User: What is the target, and where does the binder sit?

Reply: It is a cupin type-2 domain-containing protein from an unclassified Bosea, possibly just one domain. The binder, a nanobody, sits against a strand edge and nearby loops.

User: Here are the starting sequences.

Target: MRVIQPNSELEKWREGVLTSMRISAVVGSHQLCIFEQLCQPGLGAPMHAHTVEEILEVVEGQAEIRIEDEVMSVLPNQSVIVPAGSRHGFTNSGAGTLKVRATLASPVFEASYDDSEEVKRRYSPDAPP

Nanobody: QVQLQESGGGLVQAGGSLRLSCAASEHTPPFQPMGWFRQAPGKEREFVAAIIGPDNSTYYADSVKGRFTISRDNAKRTQYLQMSSLKPEDTAVYYCAAIVYLSTKTGEVRDAYWGQGTQVTVSS

The two are predicted to dock like this:
Amino acid sequence: MRVIQPNSELEKWREGVLTSMRISAVVGSHQLCIFEQLCQPGLGAPMHAHTVEEILEVVEGQAEIRIEDEVMSVLPNQSVIVPAGSRHGFTNSGAGTLKVRATLASPVFEASYDDSEEVKRRYSPDAPP
Amino acid sequence: QVQLQESGGGLVQAGGSLRLSCAASEHTPPFQPMGWFRQAPGKEREFVAAIIGPDNSTYYADSVKGRFTISRDNAKRTQYLQMSSLKPEDTAVYYCAAIVYLSTKTGEVRDAYWGQGTQVTVSS
Repeated sequence: MRVIQPNSELEKWREGVLTSMRISAVVGSHQLCIFEQLCQPGLGAPMHAHTVEEILEVVEGQAEIRIEDEVMSVLPNQSVIVPAGSRHGFTNSGAGTLKVRATLASPVFEASYDDSEEVKRRYSPDAPP
Repeated sequence: QVQLQESGGGLVQAGGSLRLSCAASEHTPPFQPMGWFRQAPGKEREFVAAIIGPDNSTYYADSVKGRFTISRDNAKRTQYLQMSSLKPEDTAVYYCAAIVYLSTKTGEVRDAYWGQGTQVTVSS
């Protein structure tokens, strides 16, 4: 058994959004990744889709989460299940920093954004564990 | 806790205009989805308009589209409903809402924080 200590460094994914990848293929996961994002007020993730299911949890602050035509205010200790292929996004609706934790049913991050034809891929390893 | 205070209701003749205002408490998140709903006597509360996100995307019930305009000033935590070309069937109590859940397709709201309501009466 190996204990994983996530890298504490934060990666800027976009203006006002910092990401910490906690678990992925890079550290030997085969089926899941888990990452956290810190989002400034009014900022978050634009509309996009994954080919896999995602769980979005609000850890701190308040989020507006959109899945297709549904909009929901989500508070700390609450989560939503984003079905595979569903268009979704979220925004920090509060005045402080939003912290979300995302789990994808994939060992790597992959997303297709509505405002781009490019599929974004992240955290693929150079070599298997 | 979210607290909402409506103002601007009253009596107006058909074809007239009114502007409703809703002030939200300082505990209201600055980008909280906000909306207006109305309830006529003997009827269910119905969706009128919503304003969502930092880009102020708007959504309207078909019955008011083109006649009503929702707007807001996020810095003041205040939203507005400009009502024009008013009809007797617009007579209702109008409620400001801080929306927890909204279907933008159907206008369904499952949860919200509500104001006390303000009466709008449109005479023929």

How do they meet?

Reply: Numbering runs sequentially along each chain, without an antibody scheme. The nanobody's CDR3 pairs with target residues Asp69 to Ser73, while CDR1 and CDR2 reach Pro41, Gly42, Gln62, Glu64 and the stretch from Thr91 to Ala95. Every structure and binding outcome here is computed, not measured.

User: What does Thr104 to Asn do in CDR3?

Reply: Thr104 hydrogen bonds to the backbone of target Asp69 through both its side chain and its own backbone. The substitution is expected to reduce affinity sharply. No reliable binding arrangement emerges, perhaps because asparagine cannot reproduce the hydroxyl's geometry.

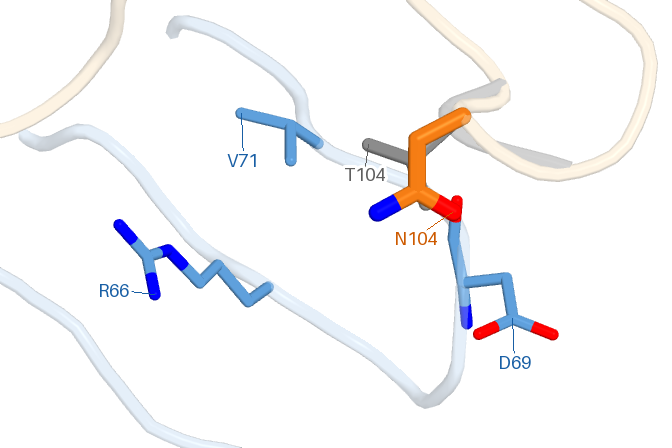
Thr104 to Asn near target Arg66, Asp69 and Val71, with the old side chain gray, the new one orange and target residues blue. Throughout, dashed lines are the polar contacts of just the one model drawn; some don't hold up in repeat predictions, and the text doesn't count them.

User: What about Gln32 to Gly with Tyr101 to Ile?

Reply: Gln32, in CDR1, hydrogen bonds to target Gln62 and Ser73. Tyr101, in CDR3, hydrogen bonds to target Glu70 and rests against it and Met72. A large drop in affinity is expected, and the nanobody cannot be placed confidently. Both substitutions remove polar groups, but this design cannot separate their effects.

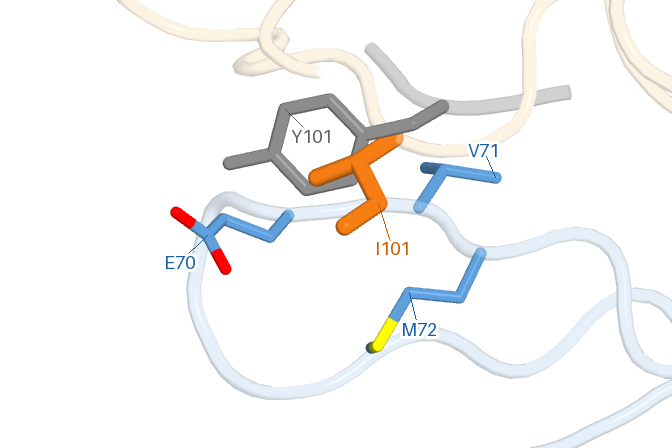
Tyr101 to Ile beside target Glu70, Val71 and Met72.

User: And Thr104 to Pro?

Reply: This again replaces the residue bonded to target Asp69, and it is expected to reduce affinity greatly. The placement becomes uncertain. Proline has neither a hydroxyl nor a backbone NH, so it probably cannot sustain the pairing.

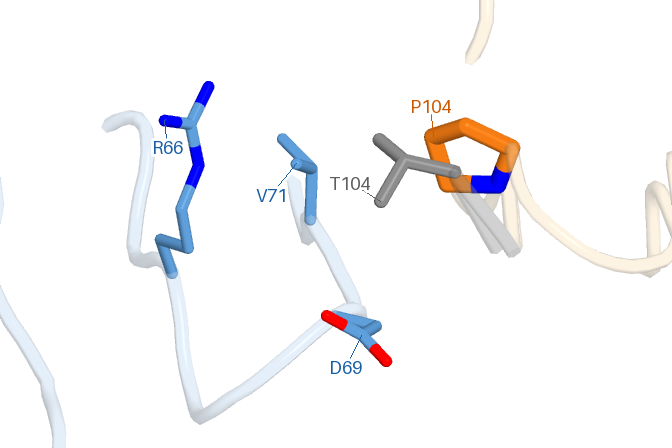
Thr104 to Pro near target Arg66, Asp69 and Val71.

User: How does Thr104 to Arg fare?

Reply: Exchanging the same Asp69 partner for a long, charged residue is expected to reduce affinity. Arg104 keeps the backbone pairing, touches target Asp69 and Val71, and bonds to the backbone of Glu68. The side-chain bond to Asp69's backbone is gone, suggesting that a short hydroxyl suits this spot best.

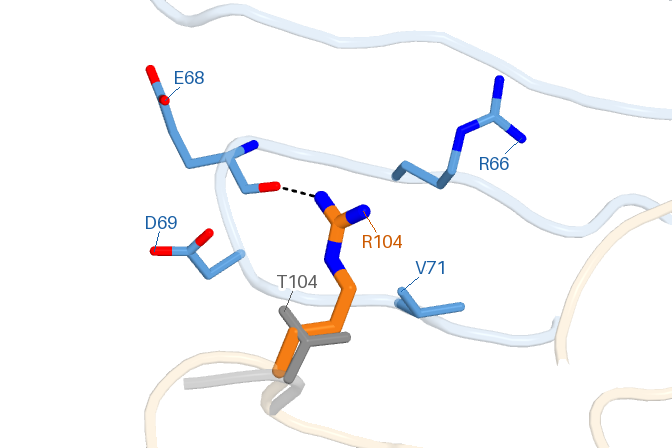
Thr104 to Arg among target Arg66, Glu68, Asp69 and Val71.

User: What happens with Pro30 to Ile and Arg110 to Lys?

Reply: Pro30, in CDR1, lies against target Gly94 and Ala95, while Arg110, in CDR3, only grazes Glu70. Together they are expected to reduce affinity. Ile30 keeps Ala95, loses Gly94 and pairs with the backbone of target Ser93, which nanobody Pro29 now touches. Lys110 has no stable contact. Either substitution could be responsible.

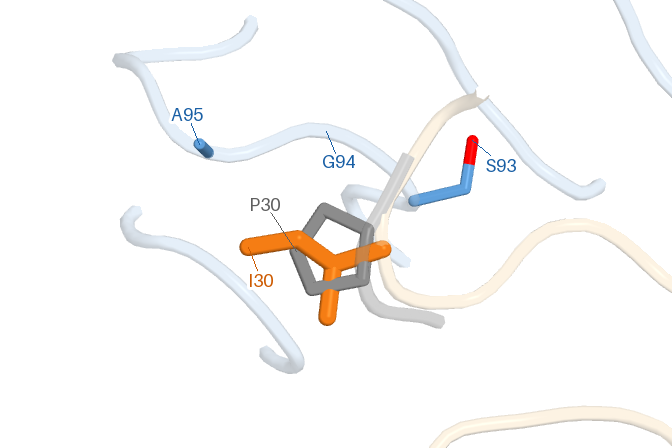
Pro30 to Ile beside target Ser93, Gly94 and Ala95.

User: And Pro54 to Val in CDR2?

Reply: Pro54 nestles against target Gly42 and Thr91. Lower affinity is expected. Valine reaches only Gly42, and nanobody Phe31 loses its own Gly42 contact, so the ring's shape probably helps seat both loops.

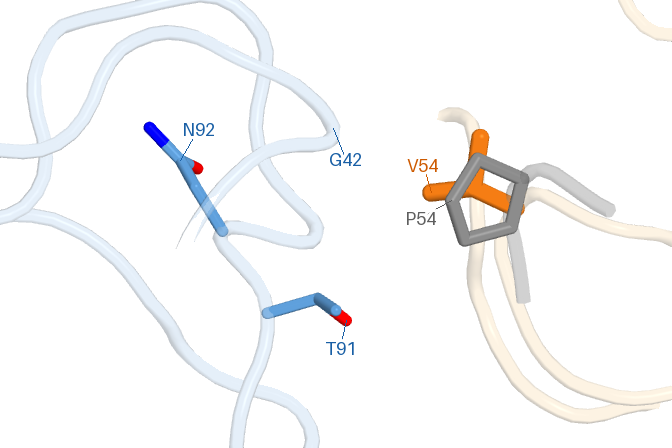
Pro54 to Val near target Gly42, Thr91 and Asn92.

User: What about Pro29 to Ser with Lys105 to Gly?

Reply: Pro29, in CDR1, touches target Gln62, and Lys105, in CDR3, lies against Asp69. The pair is expected to reduce affinity severely, leaving no dependable model of the complex. Both loops may loosen, though neither substitution can be blamed alone.

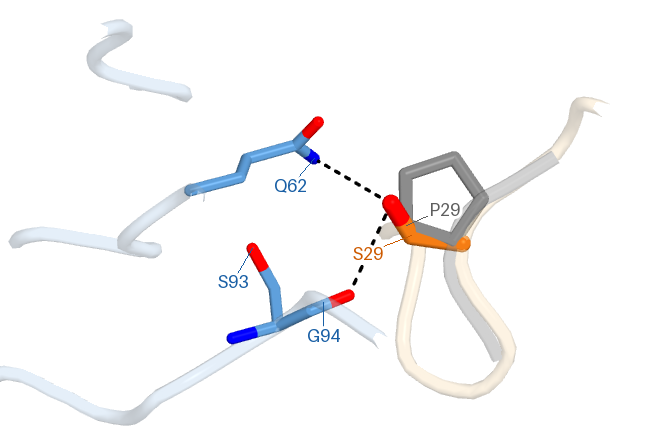
Pro29 to Ser near target Gln62, Ser93 and Gly94.

User: And Pro29 to Ala with Tyr101 to Ser?

Reply: These replace the proline at target Gln62 and the tyrosine at Glu70 and Met72. The design is expected to enhance affinity and becomes the current lead. Ala29 just brushes target Gln62, Ser93 and Gly94, as Ser101 does Val71 and Met72, but nanobody Arg110 gains a salt bridge to Glu70. Removing the bulky ring may make room for that pairing, although the credit belongs to the two substitutions jointly.

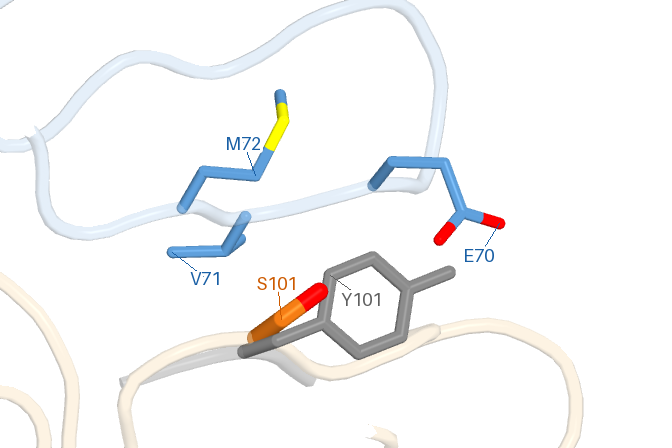
Tyr101 to Ser beside target Glu70, Val71 and Met72.

User: What does Leu102 to Ile do on that background?

Reply: Leu102, in CDR3, pairs its backbone with target Val71. Isoleucine is expected to enhance affinity, so it joins Ala29 and Ser101 in the current lead. The same backbone bond remains, and the contacts do not explain the gain. Beta-branched residues favor extended strands, which may steady the pairing.

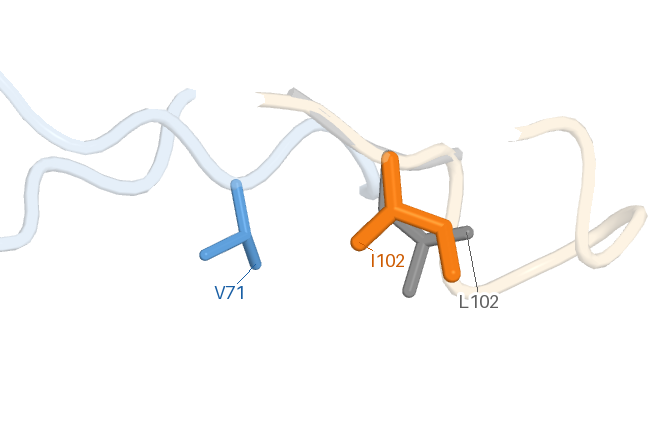
Leu102 to Ile beside target Val71.

User: How about Phe31 to Arg in CDR1?

Reply: Phe31 covers target Pro41, Gly42 and Ser93, and pairs with the Ser93 backbone. Affinity is expected to stay about the same, and the current lead keeps phenylalanine. Arginine loses Pro41 but retains the rest, so the aromatic ring appears dispensable here.

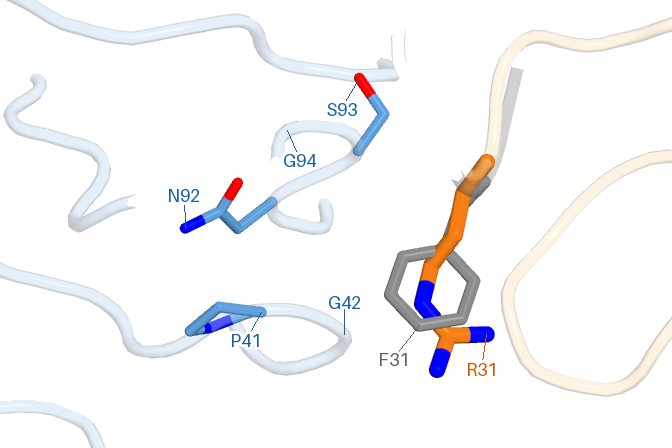
Phe31 to Arg among target Pro41, Gly42, Asn92, Ser93 and Gly94.

User: And Pro30 to Ile by itself?

Reply: Replacing the proline against target Gly94 and Ala95 is expected to reduce affinity. Ile30 again trades Gly94 for a backbone bond to Ser93, which nanobody Ala29 also touches. The new bond apparently does not make up for proline's fit or rigidity.

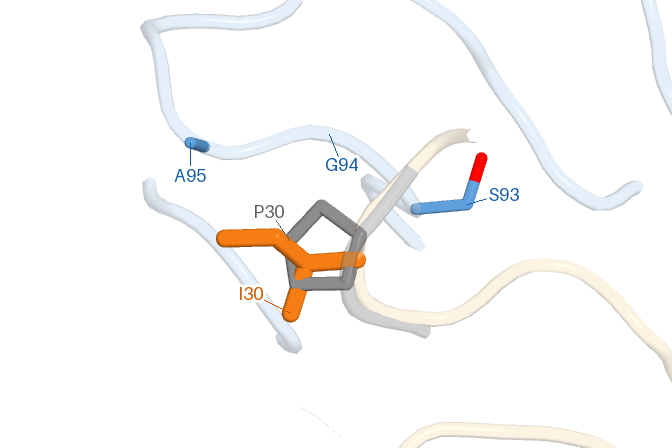
Pro30 to Ile beside target Ser93, Gly94 and Ala95.

User: What about Gln32 to Gly alone?

Reply: Gln32 bridges target Gln62 and Ser73. Without it, affinity is expected to fall steeply. Glycine only skims target Gln62 and Ser93, and a hydrogen bond that the current lead makes from nanobody Tyr59 to target Arg66 disappears. The glutamine amide likely anchors more than its immediate surroundings.

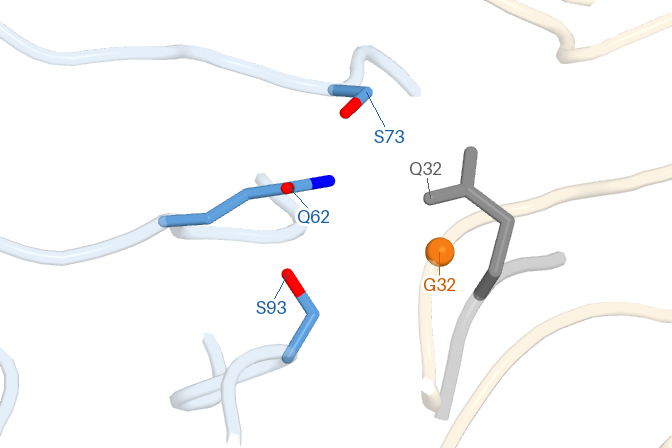
Gln32 to Gly near target Gln62, Ser73 and Ser93.

User: And Pro54 to Ser?

Reply: This swaps the ring against target Gly42 and Thr91 for a small polar group, and is expected to reduce affinity substantially. Serine hardly reaches Gly42, and nanobody Thr104 loses the bond it makes to target Arg66 in the current lead. Like valine, serine misses Thr91, which suggests the spot needs proline's compact, nonpolar shape.

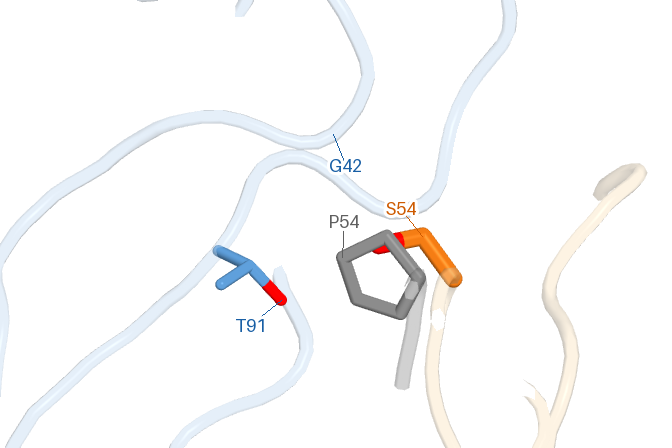
Pro54 to Ser near target Gly42 and Thr91.

User: What if Pro30 to Ile and Phe31 to Arg come together?

Reply: The original residues cover target Gly94 and Ala95, and Pro41, Gly42 and Ser93, respectively. A large reduction in affinity is expected. Ile30 holds both contacts, and Ala29 settles against target Gln62. Arg31 keeps Ser93 and bonds to the Gly94 backbone but leaves Pro41 and Gly42. Nanobody Pro33, Pro54 and Tyr59 lose target Glu64, Gly42 and Arg66, respectively. Arginine may be tolerated only while Pro30 holds the loop in place.

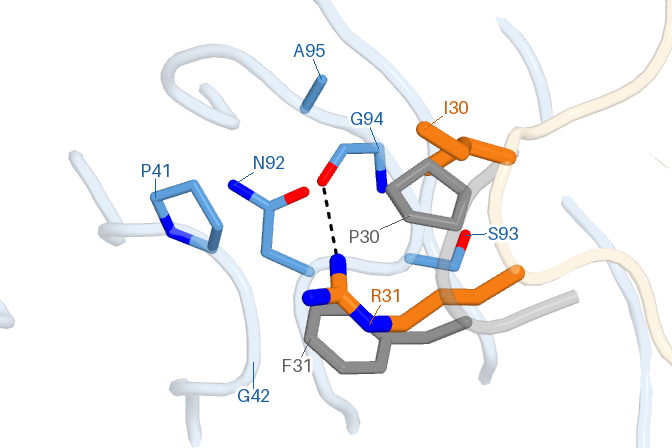
Pro30 to Ile and Phe31 to Arg near target Pro41, Gly42, Asn92, Ser93, Gly94 and Ala95.

User: And Pro30 to Met?

Reply: Here a flexible chain replaces the ring against target Gly94 and Ala95. It is expected to reduce affinity greatly. Met30 keeps Ala95, loses Gly94 and pairs with the Ser93 backbone, while Ala29 meets target Gln62. Similar contacts with isoleucine leave the larger drop unexplained, though both results fit a need for proline's stiffness.

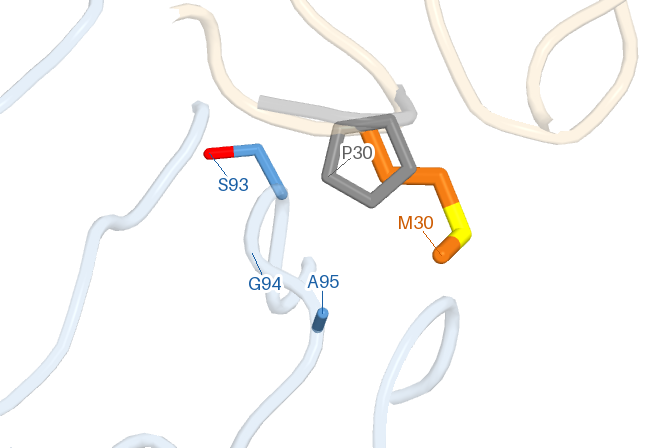
Pro30 to Met beside target Ser93, Gly94 and Ala95.

User: Which design comes out best overall?

Reply: The one carrying Pro29 to Ala, Tyr101 to Ser and Leu102 to Ile. It is expected to enhance affinity greatly over the start, though its modelled interface is only moderately confident.

Its sequence is: QVQLQESGGGLVQAGGSLRLSCAASEHTAPFQPMGWFRQAPGKEREFVAAIIGPDNSTYYADSVKGRFTISRDNAKRTQYLQMSSLKPEDTAVYYCAAIVSISTKTGEVRDAYWGQGTQVTVSS

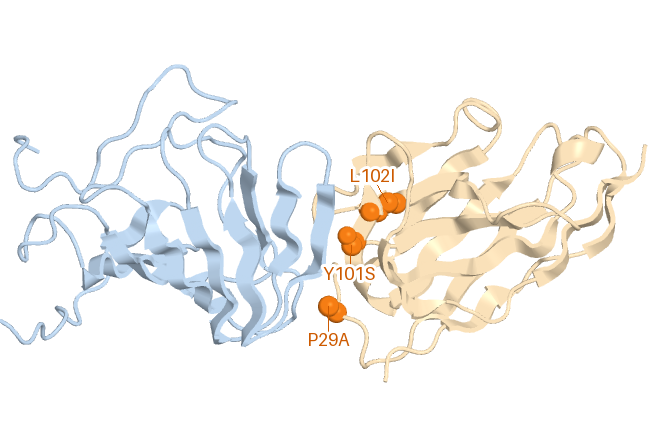
The final complex, with the target pale blue, the nanobody pale orange and side chains that differ from the start as orange spheres.

User: What does this target want from a binder?

Reply: The predictions favor a CDR3 whose backbone pairs with target Ser73, Val71 and Asp69 through Val100, Ile102 and Thr104. Isoleucine is preferred over leucine at 102, and threonine's hydroxyl suits 104. A small serine at 101, tested only alongside Ala29, accompanies a salt bridge from Arg110 to target Glu70.

In the other loops, they favor Gln32's amide between target Gln62 and Ser73, Pro30 against Gly94 and Ala95, and Pro54 against Gly42 and Thr91, with Tyr59 reaching Arg66. Position 31 accepts phenylalanine or arginine while Pro30 remains. They argue against replacing either of those prolines, stripping the side chain from 32, or putting asparagine, proline or arginine at 104, even where the substitution offers a new hydrogen bond.